Side-chain preferences of a nanobody modelled against FlaF

The starting design was a nanobody (VHH) of 116 residues, placed against a helical surface of the flagellar biosynthesis regulator FlaF from Hyphomicrobiales. None of these nanobodies was made or assayed; all structures and binding effects were computed.

Target sequence: MIQVSYAEIESDSLVGSREREHQLLDQSIAMMDKALAEGPQSLAAVEAMHFTVRIWTHLLQDLAGTDNELPDDLRASLISIGIWILKEAESVRQGEGGSVEQIRDITMILRDGLQ

Starting nanobody: EVQLVESGGGLVQPGRSLTLSCAASGFSVSKLTMGWYRQAPGKQRELVAAIFFSMIYYADSVKGRFTISRDNAKNSIYLQMNSLRPEDTALYYCAAIDLRASRIYWGQGTQVTVSS

Folding the sequences together gives this model.
Amino acid sequence: MIQVSYAEIESDSLVGSREREHQLLDQSIAMMDKALAEGPQSLAAVEAMHFTVRIWTHLLQDLAGTDNELPDDLRASLISIGIWILKEAESVRQGEGGSVEQIRDITMILRDGLQ
Amino acid sequence: EVQLVESGGGLVQPGRSLTLSCAASGFSVSKLTMGWYRQAPGKQRELVAAIFFSMIYYADSVKGRFTISRDNAKNSIYLQMNSLRPEDTALYYCAAIDLRASRIYWGQGTQVTVSS
Repeated sequence: MIQVSYAEIESDSLVGSREREHQLLDQSIAMMDKALAEGPQSLAAVEAMHFTVRIWTHLLQDLAGTDNELPDDLRASLISIGIWILKEAESVRQGEGGSVEQIRDITMILRDGLQ
Repeated sequence: EVQLVESGGGLVQPGRSLTLSCAASGFSVSKLTMGWYRQAPGKQRELVAAIFFSMIYYADSVKGRFTISRDNAKNSIYLQMNSLRPEDTALYYCAAIDLRASRIYWGQGTQVTVSS
């Protein structure tokens, strides 16, 4: 099992950027799977939501960047998804609804589609 | 009003194929994440395949056998299911995921039974 640290998340490598994003999404999915098995108020859920928020904060900054290779409509849609994920993750953390399963399902779709 | 209508389910022998259809109304299938979920007896509902713009997802258990597609002119999505196995037996649901509204819209499901 490969785990990427927060310091490695901030590393800037043009060649490895997509592989790093895939690894981060993979890790987020694995953490959310554990959270689903242990329950939404478990330590696993807290860790999964914290990690998810951190990676999407970073990814949203990259999506807003001036030299992004994605088509404009896809980029705008991914920004909207990212904002939703941040809000949904916060709802989970506050115990005010939110669905770890929905965040995980969306993340799986993005991981496979952004390769 | 958002509506999703599935069709194409049935009883088939292992190794055969089926095509599921989902006709959508009240929104454009090109604008939302569209997907197929399934629920087998005694199991949790699972995501099988999804499409969002050009991004496509398949569950590991169906990769290489199932193909999701979208026809924007008919406002529909399809699931081509090849090489069916008994473990594919489930109620299959079309889903439209509207993240801005924080809602998933569900069809009523179409039964697929793979049995000798």

Residues were numbered sequentially along each chain, not by an antibody scheme. In the nanobody's CDR2, F52 and F53 lay along the target stretch from D73 to I81, while A50, M55 and Y57 mainly faced the stretch from M108 to G113. In CDR3, I97, L99 and I104 together covered target I81, W84, Q102 and I106, and both S102 and the backbone of L99 formed hydrogen bonds with target W84. The framework also took part, with Y37 hydrogen-bonded to target D105 and L47 resting on target D105 and I109. Each variant was made from, and compared with, the best design up to that point, here called the reference.

The first variant carried T33Y in CDR1, where the threonine had only grazed target I109. It was predicted to bind far worse than the starting design. No reliable pose emerged, so the tyrosine's contacts were unknown, but a phenol ring may have needed more room than the small threonine had occupied.

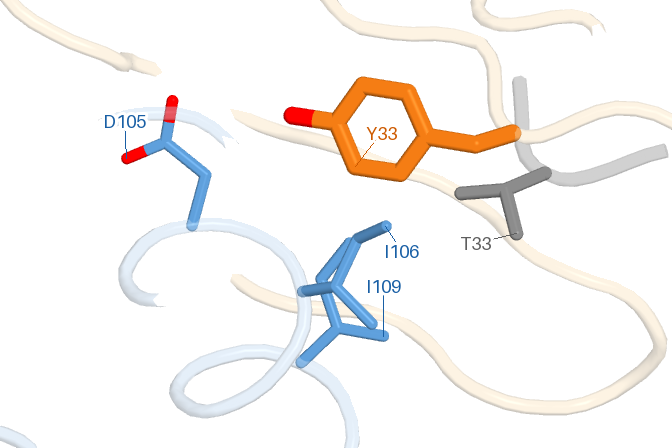
The T33Y mutation near target D105, I106 and I109, with the old side chain in gray, the new one in orange and target residues in blue. Here and below, any dashes link polar atoms that lie close in one sampled model; some don't hold up in repeat predictions, and the text doesn't count them.

F52Y added a hydroxyl to the CDR2 ring that lay against target S77 and I81. Predicted binding was weaker, and the complex could not be modelled with confidence. One possible reason was that the hydroxyl faced nonpolar surroundings, where it would lose its water without gaining a hydrogen-bond partner.

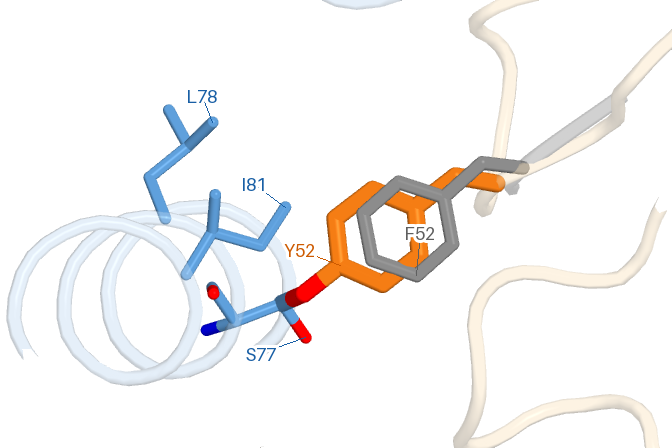
The F52Y mutation beside target S77, L78 and I81.

At the neighbouring position, F53R put arginine in place of a phenylalanine that covered target D73, L74 and S77. This variant was predicted to bind worse. Its placement was uncertain, leaving open whether the arginine reached the acidic D73, and the loss of a flat hydrophobic surface over L74 was a plausible cost.

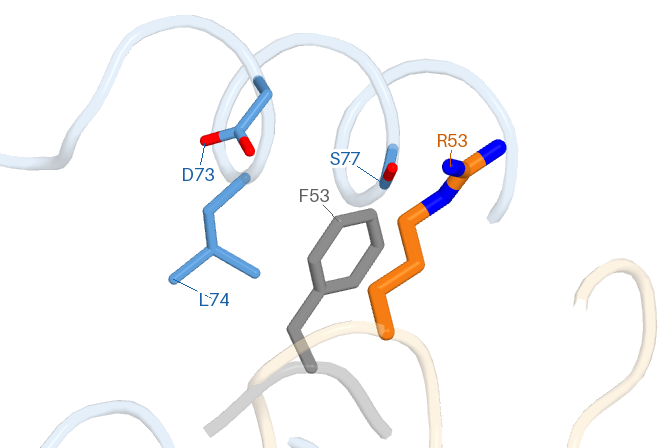
The F53R mutation with target D73, L74 and S77.

M55N replaced a CDR2 methionine in contact with target L74, L110 and G113. Predicted binding became much weaker, with no dependable pose to inspect. Asparagine is shorter than methionine and polar, and it was probably a poor match for a patch formed by leucines and a glycine.

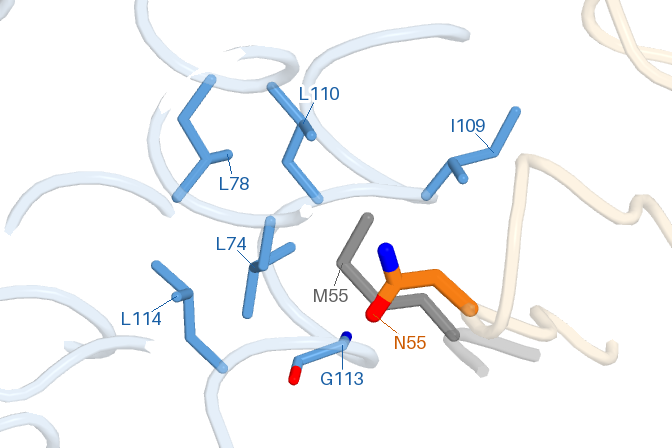
The M55N mutation among target L74, L78, I109, L110, G113 and L114.

In A50M, a long, flexible side chain took the place of the CDR2 methyl group that sat against target I109. The variant was predicted to bind far worse, and its position on the target remained unresolved. Since alanine already reached I109, the extra atoms may have held the two surfaces apart.

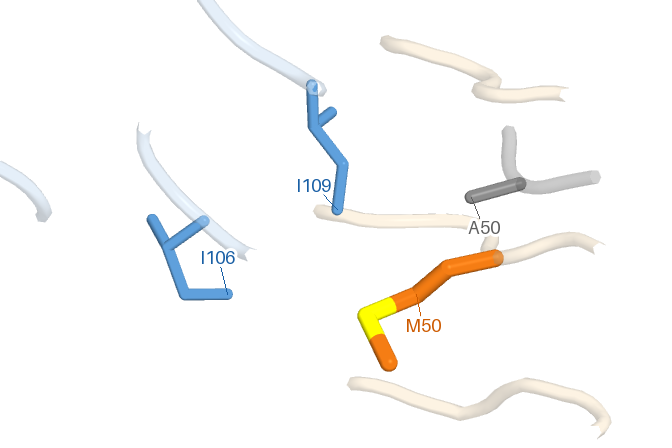
The A50M mutation next to target I106 and I109.

I97V removed one carbon from the CDR3 isoleucine that rested on target I106. The result was weaker predicted binding. No trustworthy contacts could be assigned to the valine, but because it keeps the branching and hydrophobic character of isoleucine, its shorter reach toward I106 was a likely cause.

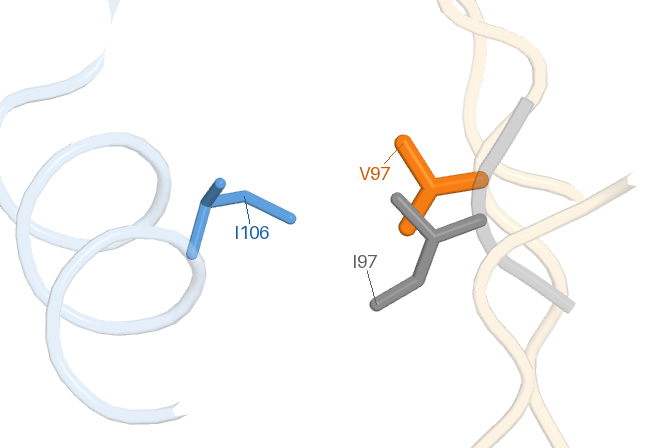
The I97V mutation opposite target I106.

Y57W enlarged the CDR2 aromatic residue that lay across target M108, I109 and D112. Predicted binding was far weaker than for the starting design, which was still the reference. The modelled pose was too uncertain to show why, although the broader indole may not have fitted against this part of the helix.

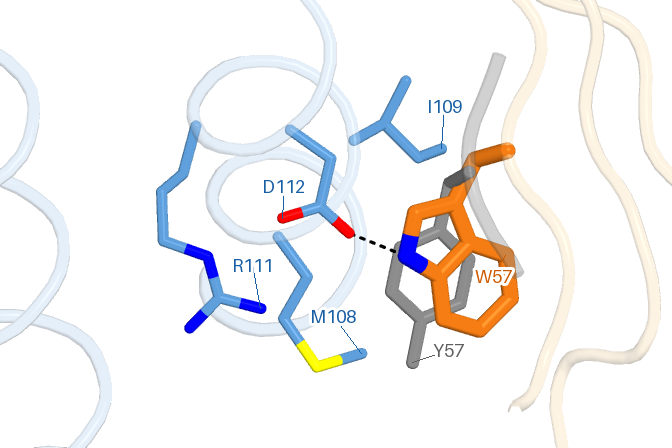
The Y57W mutation alongside target M108, I109, R111 and D112.

I97F exchanged the CDR3 isoleucine on target I106 for an aromatic ring. The variant was predicted to bind better and became the reference, so F97 was carried forward. The phenylalanine had the same partner, I106. Together with the valine result, this suggested that a larger hydrophobic side chain filled the space over that residue more completely.

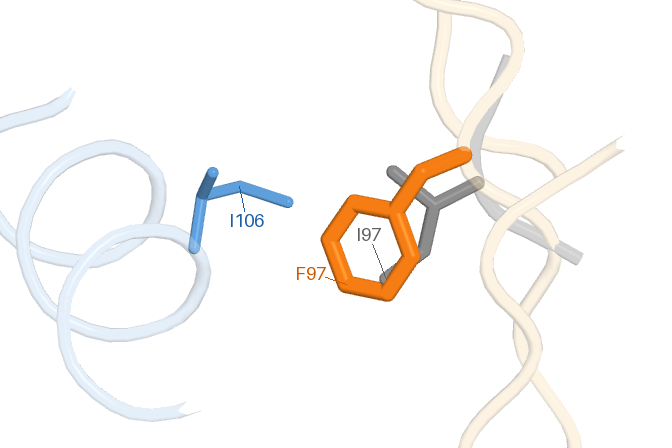
The I97F mutation opposite target I106.

On this background, I104L altered the branching of the CDR3 residue that leaned on target Q102. Predicted binding weakened. The leucine retained only a glancing contact with Q102, and as the two side chains are isomers, shape rather than size or hydrophobicity probably accounted for the difference.

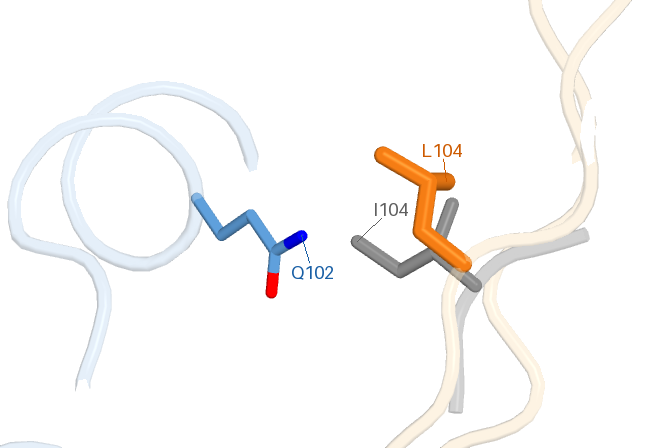
The I104L mutation beside target Q102.

I104F replaced the same isoleucine, again on target Q102, with phenylalanine. Predicted binding was essentially unchanged, and the reference kept I104. The ring maintained the Q102 contact and extended to target W84 and I106. Around it, nanobody F97 gained contact with W84, while nanobody L99 left W84 and I106 and met target S77. The CDR3 side chains thus appeared to share out much the same surface differently, with no net gain.

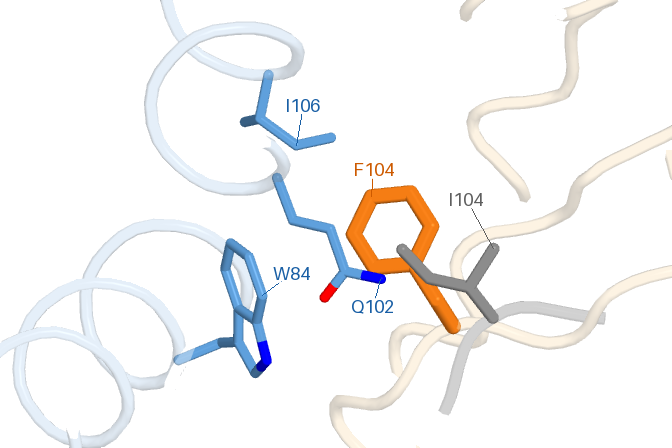
The I104F mutation with target W84, Q102 and I106.

M55F introduced a ring at the CDR2 methionine, which in the current reference lay against target G113. This variant was predicted to bind far better, and it became the reference, carrying both F55 and F97. The phenylalanine covered target L110 as well as G113, and nanobody F52 gained a contact with target L78. Glycine leaves a shallow hollow on a helix surface, which a rigid, flat ring could plausibly cover better than a flexible methionine or a short, polar asparagine.

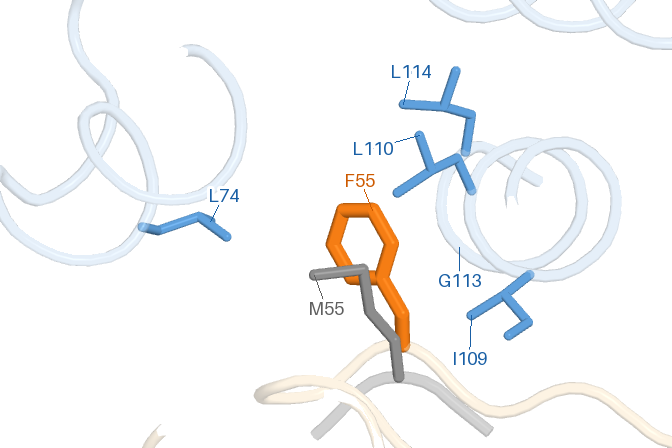
The M55F mutation among target L74, I109, L110, G113 and L114.

L99A trimmed a CDR3 leucine that was then in contact with target W84 and I106. Predicted binding was much stronger, and A99 joined F55 and F97 in the reference. The alanine sat against target S80 and I81, while nanobody F97 now reached target W84. The leucine may have been competing with F97 for space, so that removing its bulk let the loop settle more closely. Because the mutation was examined only with F97 present, its benefit could have depended on that ring.

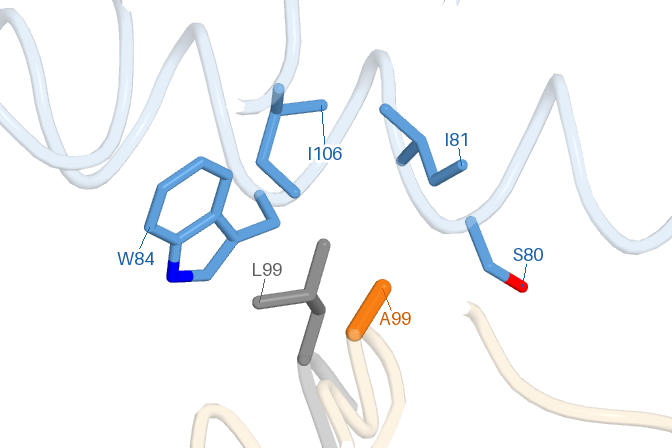
The L99A mutation near target S80, I81, W84 and I106.

F52W enlarged a CDR2 ring that by this stage was surrounded by target L74, S77, L78, I81 and L110. The variant was predicted to bind much worse. The tryptophan kept S77, I81 and L110 but traded L74 and L78 for target I106 and I109, and the nanobody moved on the target. Framework residues Y37 and L47 both left target D105 for target W84, with Y37 forming a hydrogen bond there and the L47 backbone forming one to target Q102. Taken with F52Y, this suggested a pocket that suited phenylalanine and had little room for additions to the ring.

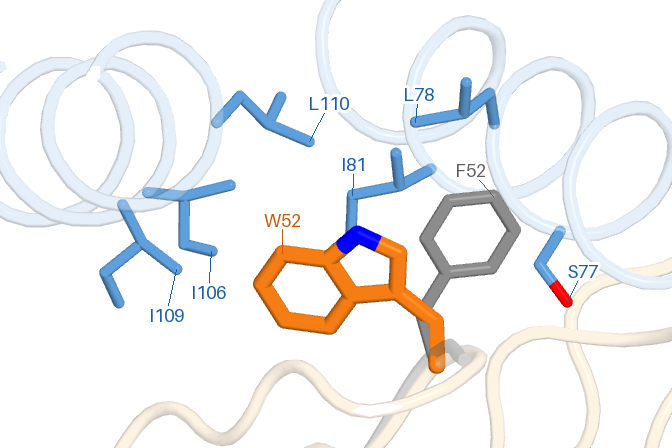
The F52W mutation, with the old binder laid onto the new pose, near target S77, L78, I81, I106, I109 and L110.

F55R placed a charged side chain where the phenylalanine had covered target L110 and G113. Far weaker binding was predicted. The arginine merely brushed target I109, L110, G113, L114 and Q115, and a new salt bridge between nanobody K31 and target D73 did not make up the difference. As with asparagine, a polar group seemed unable to substitute for close hydrophobic packing here.

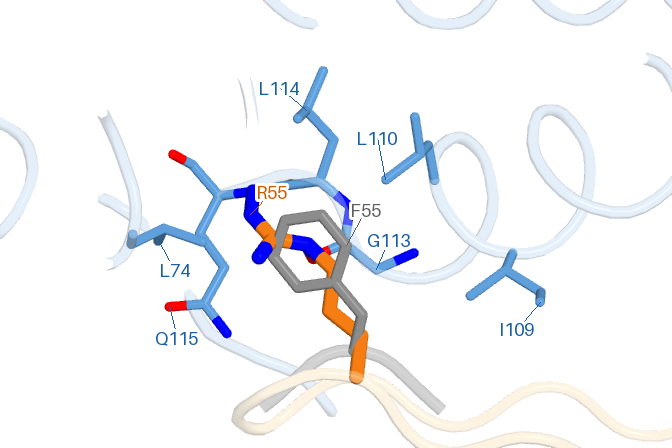
The F55R mutation among target L74, I109, L110, G113, L114 and Q115.

F55L swapped the same ring, on target L110 and G113, for an aliphatic side chain. It was predicted to bind worse, though the penalty was smaller than for arginine. Leucine kept G113 but lost L110, much like the methionine that phenylalanine had replaced. Hydrophobic character therefore appeared to meet only part of the need, with the breadth of the ring supplying the rest.

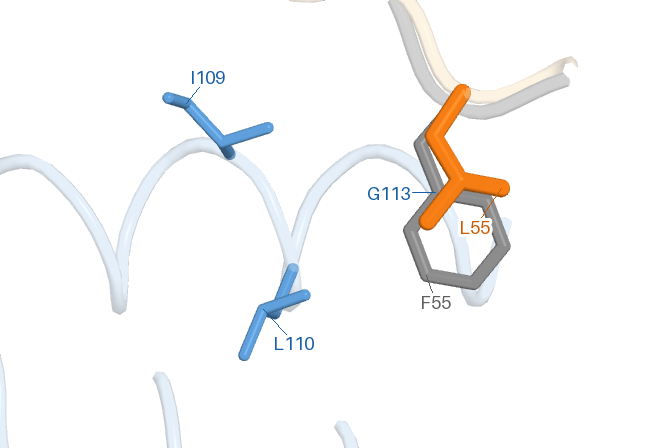
The F55L mutation next to target I109, L110 and G113.

F53R was then examined in the reference containing F55, F97 and A99, where F53 still lay over target D73, L74 and S77. Predicted binding was much weaker. This time the contacts could be read: the arginine formed a salt bridge with D73 and a hydrogen bond with S77, and it stayed against L74. These interactions apparently did not repay the loss of the ring, perhaps because charged groups are costly to desolvate and a long side chain is costly to immobilize.

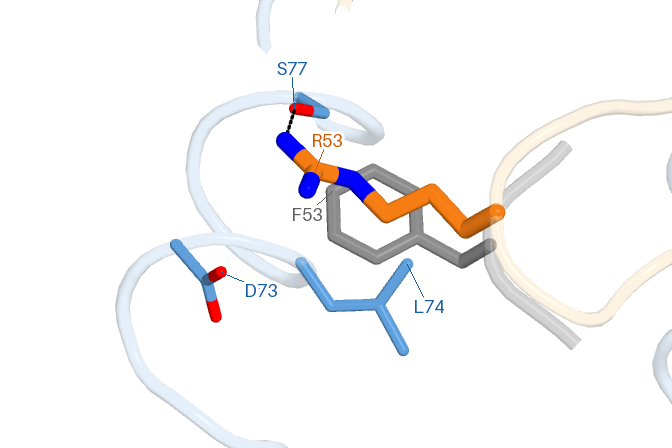
The F53R mutation beside target D73, L74 and S77.

Y57T substituted a small hydroxyl-bearing residue for the CDR2 tyrosine spanning target M108, I109 and D112. The variant was predicted to bind about as well as the reference, which retained Y57. Threonine kept the same partners and added a hydrogen bond to D112, while nanobody L47 lost its contact with target I109. The gain and loss may have cancelled, and an aromatic ring did not appear essential at this position.

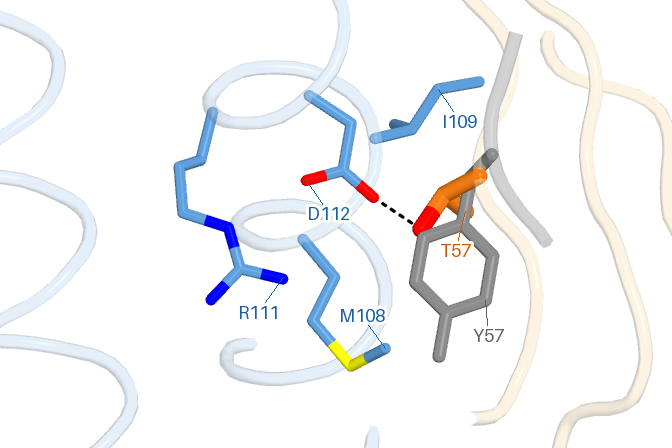
The Y57T mutation alongside target M108, I109, R111 and D112.

The best design overall combined M55F, I97F and L99A. It was predicted to bind far better than the starting design, and its interface was modelled with confidence.

Final nanobody: EVQLVESGGGLVQPGRSLTLSCAASGFSVSKLTMGWYRQAPGKQRELVAAIFFSFIYYADSVKGRFTISRDNAKNSIYLQMNSLRPEDTALYYCAAFDARASRIYWGQGTQVTVSS

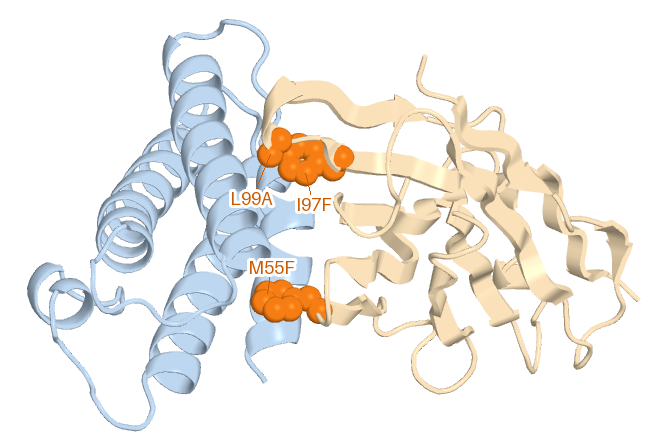
The whole final complex, with the target in pale blue, the nanobody in pale orange and the side chains changed by M55F, I97F and L99A as orange spheres.

Taken together, the predictions favored a largely hydrophobic interface carried by phenylalanines in CDR2 and CDR3. Nanobody F52 occupied the pocket lined by target L74, S77, L78, I81 and L110, F53 covered target D73, L74 and S77, F55 spanned target L110 and G113, and F97 lay on target W84 and I106. Beside these rings, small side chains were preferred: alanine at nanobody position 99 against target S80 and I81, and alanine at 50 and threonine at 33 near target I109. Nanobody position 57 accepted tyrosine or threonine, and position 104 isoleucine or phenylalanine. Framework Y37 and L47 held target D105 in the final model, although neither was varied.

The predictions argued against polar or charged residues at nanobody position 55, and against arginine at 53 even when it formed a salt bridge. They also disfavored added bulk at 33, 50, 52 and 57, smaller aliphatic residues at 55 and 97, and leucine at 104 or, alongside F97, at 99. On this surface of FlaF, the strongest predicted binding came from flat nonpolar rings matched to their sites, with neighbours small enough to leave them room.